Designing a minibinder against archease

The target was archease from a Deltaproteobacteria bacterium.

Target sequence: MGYRLRDHTADVAIEVWGKDLPELFSEAAVALFSVIGEIERVEAKEERRIEAEGQGLEGVLVSWLNELLFIHDVEGMLFSRFGVKEVGDRWLRGWARGEVFDPERHVVLTPVKAVTYHGLYVKEEDGLWWAQVILDV

Starting binder, a helical protein of 91 residues: MSVVEEFRERIEESGALDEEERERMERVLRSFERLVERLERGPVPEELLEKYERVLELLEGDYASYEEQLEALKEEAREMQRIHDRLEQER

This is the structural model for those sequences.
């Protein structure tokens, strides 16, 4: 007779939509950083230019989000505004605006380890673009 | 003891970095460790192994400043992440 406690992992799924791909990808970034923290408390003071590559819209989407997550991880930035200048099925050019994390004004709610390919889709349906992304937290 | 842990001890003992600089370096080291952890869950493609070996060389190398070492480490970690993302999609 006995028991043990085991580690388990929770994943977070985000679903977004937009009228076109730039809006869809921008909304995906908003969703990611809204999971991470309180996006409305982040001032759009500094810009980072983003270039991402992938195969197909799904690959480009994951690359876009993981590039943003990488900057968040290594520079300690939170982002609140995003823009996609060009997006195709192989690459993206865009930007993100935010500021360095300030423990007196900001909070990280859910640390995100990675943006994954699990359950990933990008599709056009009913006159809109839709995407689902599952985050490893 | 890993090369990353030995490097952490060196920067702590040096006292040359202020709190912000140490935090920046630690963020990059954690990003690298996370990427390595993902590699250890499956076969390691040669392309990623080469970048991993490159990072180890940077951690062991002599630099004129921590800024140069920090930027070099950030660039290699970024390249590793991009390669990993590409390979994950190809699976």
């Amino acid at each position: 007779m006995g028991y043990r406690l085991r580690d388990h992992t929770a994943d977070v799924a985000i679903e977004v939509w937009g009228k076109d791909l730039p809006e869809l990808f921008s909304e995906a970034a908003v969703a990611l950083f809204s999971v991470i923290g309180e996006i409305e408390r982040v001032e759009a003071k500094e810009e980072r230019r983003i270039e991402a590559e992938g195969q197909g819209l799904e690959g480009v989407l994951v690359s876009w989000l993981n590039e943003l997550l990488f900057i968040h991880d290594v520079e300690g930035m939170l982002f609140s505004r995003f823009g996609v200048k060009e997006v195709g099925d192989r690459w993206l050019r865009g930007w993100a605006r935010g500021e360095v994390f300030d423990p007196e004004r900001h909070v990280v709610l859910t640390p995100v380890k990675a943006v994954t390919y699990h359950g990933l889709y990008v599709k056009e349906e009913d006159g809109l673009w839709w995407a689902q992304v599952i985050l490893d937290v | 003891m890993s090369v990353v842990e030995e490097f952490r001890e060196r920067i702590e003992e040096s006292g040359a970095l202020d709190e912000e600089e140490r935090e920046r370096m630690e963020r990059v080291l954690r990003s690298f460790e996370r990427l390595v952890e993902r590699l250890e869950r499956g076969p390691v493609p040669e392309e990623l192994l080469e970048k991993y070996e490159r990072v180890l060389e940077l951690l062991e190398g002599d630099y004129a400043s921590y800024e140069e070492q920090l930027e070099a480490l950030k660039e290699e970690a970024r390249e590793m992440q991009r390669i990993h993302d590409r390979l994950e999609q190809e699976r």

The site centred on a target helix displaying polar S63 and N66, acidic E67 and D73, and hydrophobic L69, F70 and V74. Nearby lay Q55, G59, K113 and Y117. The binder faced this surface with its helices 2 and 4.

All structures and binding effects here were computed rather than measured, and could be mistaken. Each variant was built from and compared with the reference, the best design up to that point.

1. When S31M, Q81H, E88V and Q89F were applied together, predicted binding weakened greatly. Binder S31 had grazed target F70 and V74, while Q81 had rested on F70. Binder E88 and Q89 had lain against target Y117, with Q89 also hydrogen-bonding to the Q55 backbone. The variant could not be placed reliably, and no single replacement could be blamed.

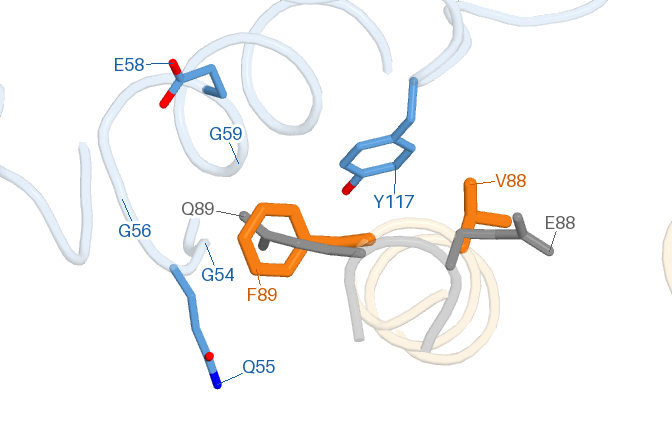
Q89F and E88V near target Q55, G59 and Y117, with old side chains gray, new ones orange and target residues blue. Only one of the repeated predictions is pictured each time, with dashes for its possible hydrogen bonds; the text counts only contacts that most of the models share.

2. Relative to the reference, Q81D sharply weakened the modelled association, leaving no trustworthy pose. Aspartate is shorter than glutamine and negatively charged. It may have given up the packing on target F70 while bringing a like charge near target E67.

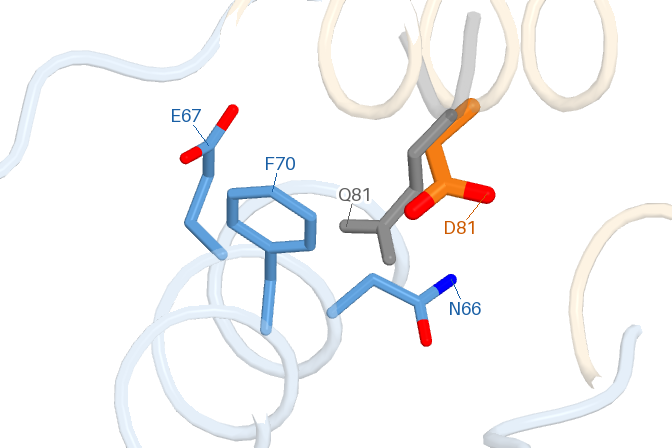
Q81D with target N66, E67 and F70.

3. The R78S change was predicted to hurt binding badly. On helix 4, the arginine had formed a salt bridge with target E67 and packed against F70. Serine has neither the charge nor the reach for these jobs, which probably explains why no convincing complex emerged.

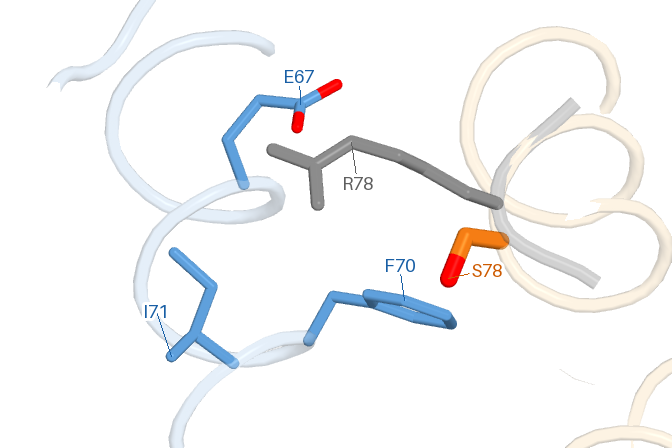
R78S, with the variant laid onto the earlier design's pose, beside target E67, F70 and I71.

4. The binder bearing I11S and Q89R was expected to engage the target far less tightly than the reference, and its placement was uncertain. Binder I11, in helix 1, had made no lasting contact, whereas Q89 had met target Q55 and Y117. Serine might have loosened the fold, or arginine might have fitted poorly; the variant could not separate these possibilities.

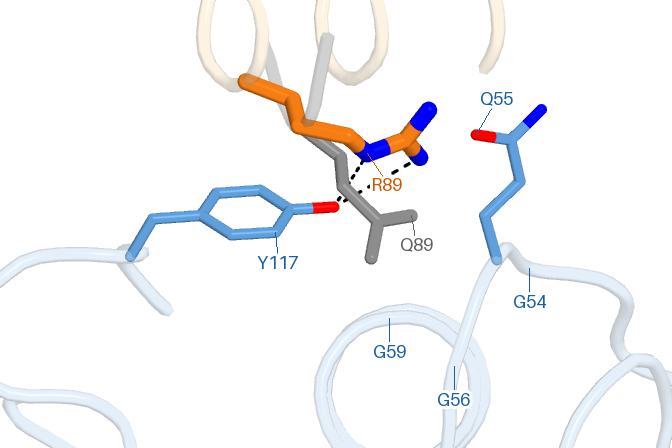
Q89R with target Q55, G59 and Y117.

5. With M25F applied, predicted binding strengthened, and this variant became the reference. Neither side chain at this helix 2 position touched the target consistently, so the contacts did not explain the gain. Better packing within the binder was one possibility.

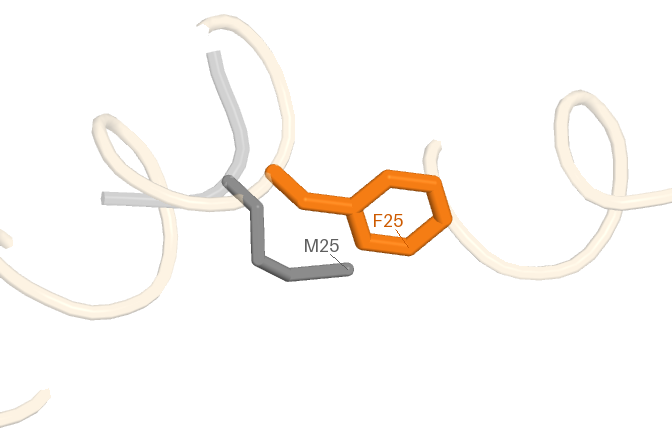
M25F, with no target residue close enough to be drawn.

6. Compared with the reference, S31R strengthened the computed association and was carried forward. Where serine had only brushed target F70 and V74, arginine packed against both and against D73, with which it also formed a salt bridge. A long hydrocarbon stem with a positive tip seemed well suited to a hydrophobic patch bordered by an acid.

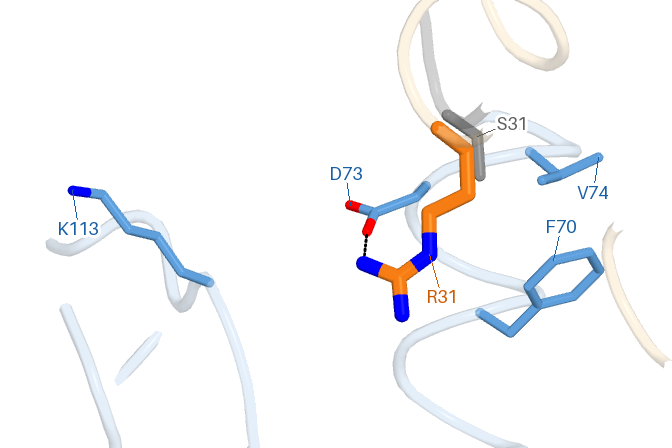
S31R with target F70, D73, V74 and K113.

7. The combined V36T, Y66R, L70V and A77M change helped predicted binding, and all four replacements were kept. Only binder position 77 steadily touched the target, with methionine packing on F70 as alanine had. Elsewhere, binder V28 gained contact with target F70 while R31 lost it. Binder R27 left target V74 and G76, forming a salt bridge and a backbone hydrogen bond with D73. The larger methionine may have improved the fit, but no replacement was tested alone.

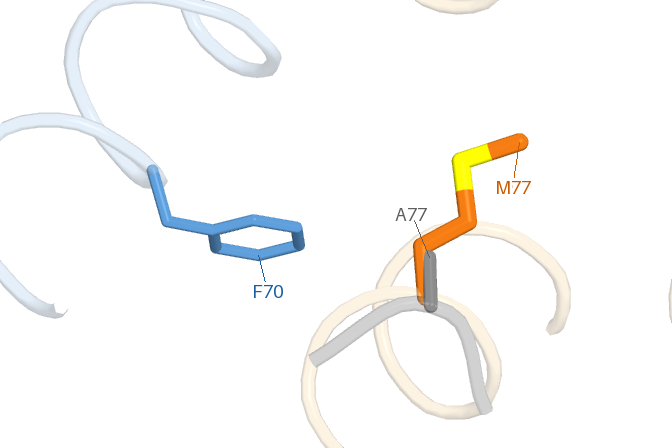
A77M with target F70.

8. The binder bearing R31H and D85N was predicted to hold the target much less tightly than the reference. Binder H31 packed on target F70, D73 and V74, but offered D73 a hydrogen bond in place of arginine's salt bridge. Binder R27 also lost its bonds to D73, although R34 gained a salt bridge there. On helix 4, N85 kept aspartate's hydrogen bond to target N66 and added one from its backbone to Y117. Poorer charge pairing around D73 was a plausible cause, though either replacement could have contributed.

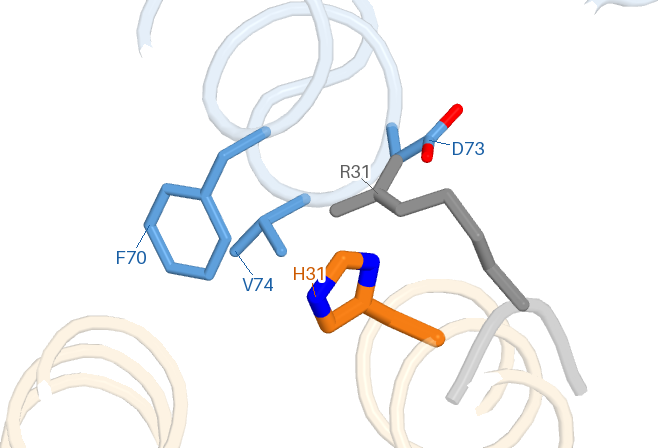
R31H, with the old binder laid onto the new pose, beside target F70, D73 and V74.

9. When R78A was applied, predicted binding fell steeply and no dependable pose remained. In this reference, binder R78 packed on target F70 without a steady salt bridge to E67. Taken with R78S, this suggested that the long side chain's packing mattered, and perhaps its charge as well.

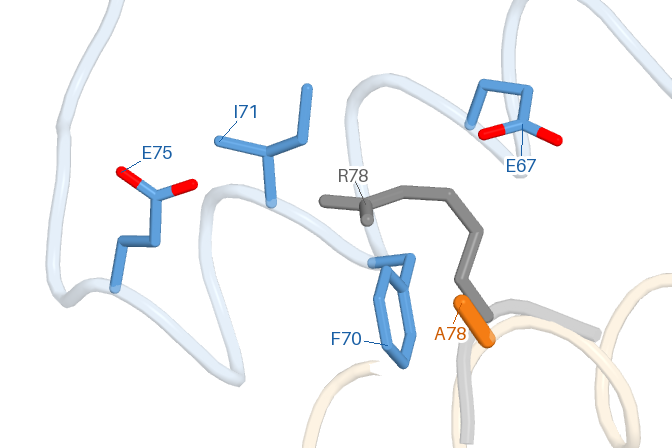
R78A with target E67, F70, I71 and E75.

10. Relative to the reference, Q89S greatly weakened the modelled association. By now, binder Q89 hydrogen-bonded to target S63 and Y117 and to the backbones of Q55 and G59. Serine retained only packing on Y117, and a new bond from binder Q81 to the target N66 backbone did not compensate. Serine's hydroxyl was probably too close to the helix to reach glutamine's partners.

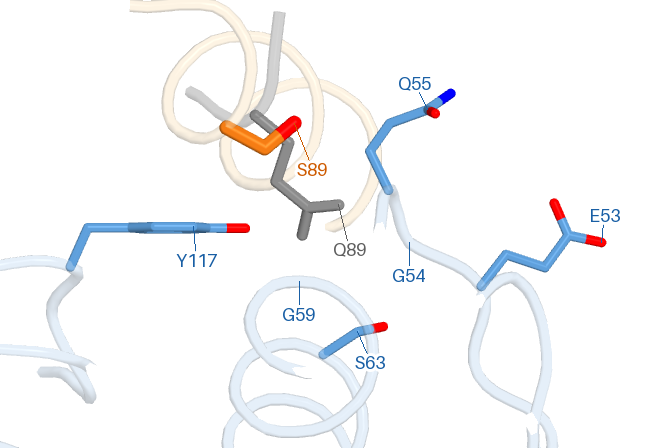
Q89S with target Q55, G59, S63 and Y117.

11. The D85G change was very damaging to computed binding. Aspartate had packed against and hydrogen-bonded to target N66, whereas glycine merely skimmed Y117. Binder Q81 gained a bond to the N66 backbone, but Q89, one turn beyond the glycine, lost target G59 and S63. Glycine favours helices poorly, so it may have unsettled this end of helix 4 besides removing a contact.

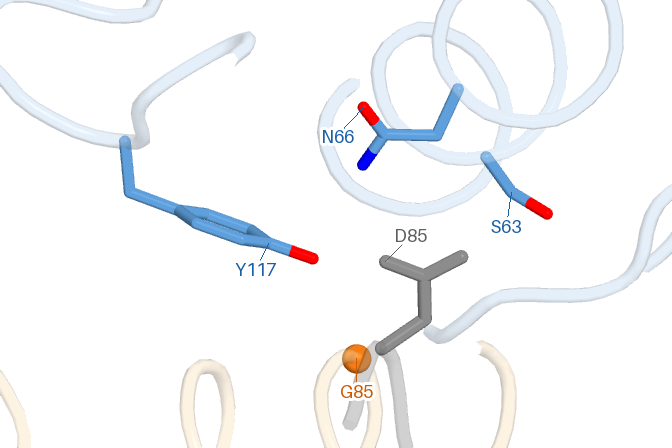
D85G with target S63, N66 and Y117.

12. The binder bearing R27K and L35A was predicted to engage the target more tightly, and it became the reference. Binder K27 simply packed on target D73, without arginine's salt bridge or backbone hydrogen bond. Position 35, also on helix 2, had no regular contact before or after. Binder Q81 gained the bond to the target N66 backbone, but that had also appeared in variants 10 and 11, so the contacts offered no clear explanation.

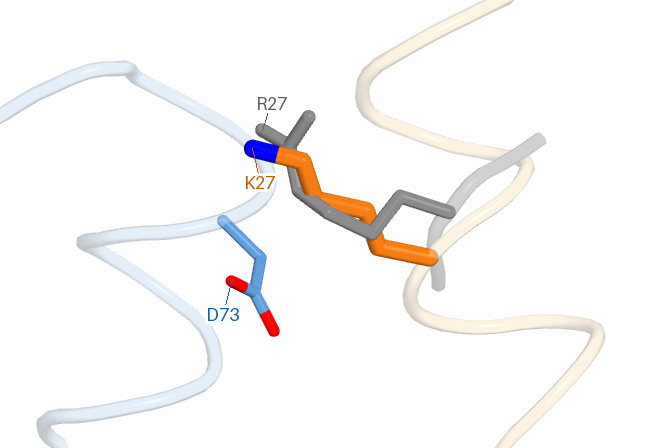
R27K with target D73.

13. Once V28H and Q81H were applied, expected binding weakened drastically, and the binder could not be positioned with confidence. Both original residues had packed on target F70, and Q81 had also bonded to the N66 backbone. Rigid, polar rings may have fitted badly around F70, though neither histidine was tried alone.

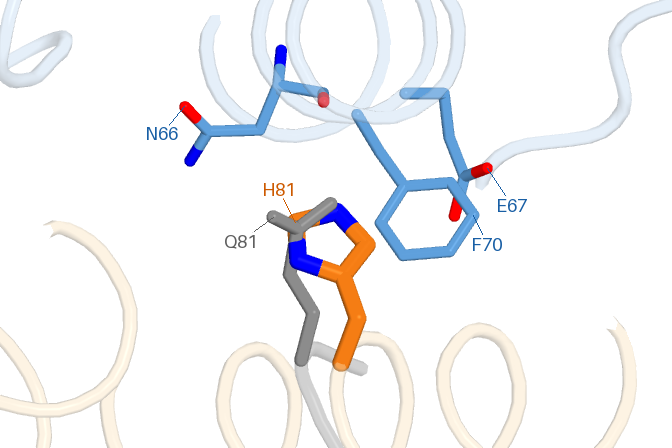
Q81H with target N66, E67 and F70.

14. Against the reference, D85N with E88T weakened the predicted association. Binder N85 kept the hydrogen bond to target N66 but packed on S63 instead, while T88 still touched Y117. Binder R34 and Q81 lost their bonds to the backbones of target K113 and N66, respectively. Gains elsewhere, including a salt bridge from binder K27 to target D73, did not make up the difference. Both variants containing D85N had fared worse, hinting at a preference for aspartate without establishing it.

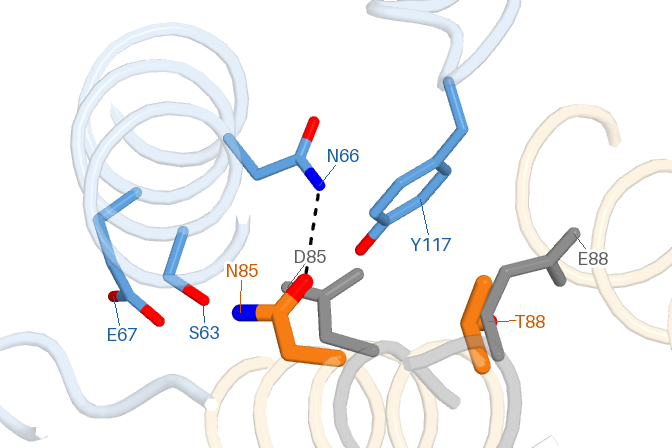
D85N and E88T with target S63, N66, E67 and Y117.

15. The E12R change was roughly neutral for predicted binding and was not kept. This helix 1 position made no persistent target contact with either charge. Binder R24 gained a hydrogen bond to the target D73 backbone and K27 a salt bridge to D73, so additional modelled contacts did not guarantee improvement.

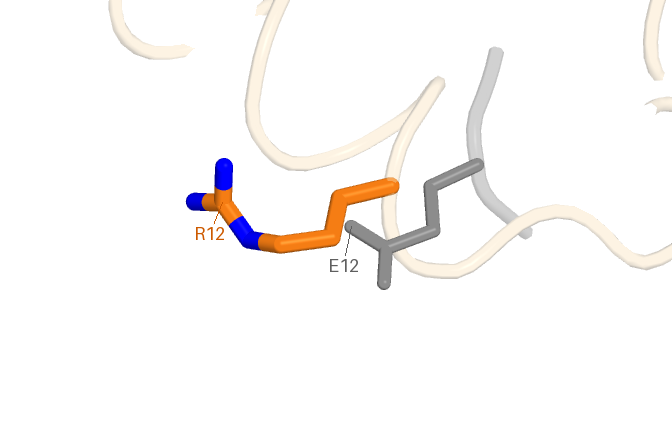
E12R, with no target residue near enough to be drawn.

16. The binder bearing Q89A was computed to engage the target far less tightly than the reference. Like serine, alanine kept only the packing on target Y117, losing the hydrogen bonds to Q55, G59, S63 and Y117. This supported the inference that glutamine's reach and its amide, which both donates and accepts hydrogen bonds, suited this spot.

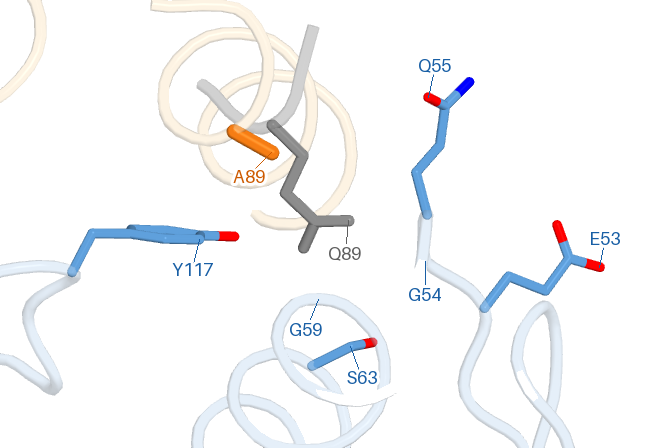
Q89A with target Q55, G59, S63 and Y117.

The best design was variant 12, carrying M25F, R27K, S31R, L35A, V36T, Y66R, L70V and A77M. Its interface was modelled confidently, and its predicted binding was far better than that of the start.

Final sequence: MSVVEEFRERIEESGALDEEERERFEKVLRRFERATERLERGPVPEELLEKYERVLELLEGDYASREEQVEALKEEMREMQRIHDRLEQER

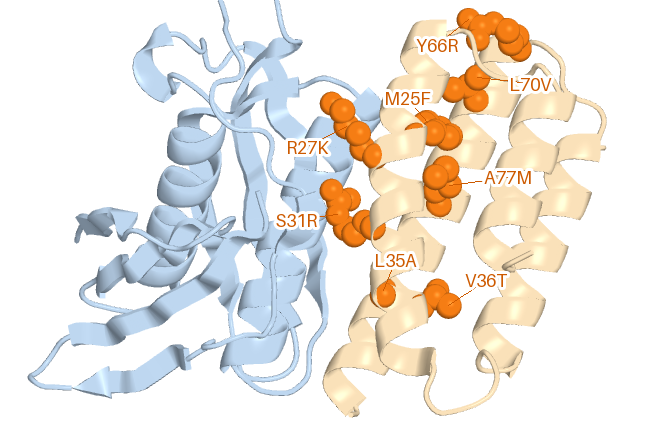
The whole final complex, with the target pale blue, the binder pale orange and side chains that differ from the start as orange spheres.

For this target, the predictions favoured surrounding F70 with hydrophobic or long side chains: binder V28, M77, R78 and Q81. They favoured positive charge opposite the target's acids, with binder R31 facing D73 and R78 and R82 facing E67. At the end of helix 4, they favoured precise hydrogen bonding, from binder D85 to target N66 and from Q89 to target Q55, G59, S63 and Y117. Phenylalanine was preferred at binder position 25, and in the final model it reached target V74.

The clearest things to avoid were small side chains at binder positions 78 and 89, aspartate at 81 and glycine at 85. Histidine at 28, 31 or 81 and asparagine at 85 also looked unfavourable, but were only tried alongside other replacements.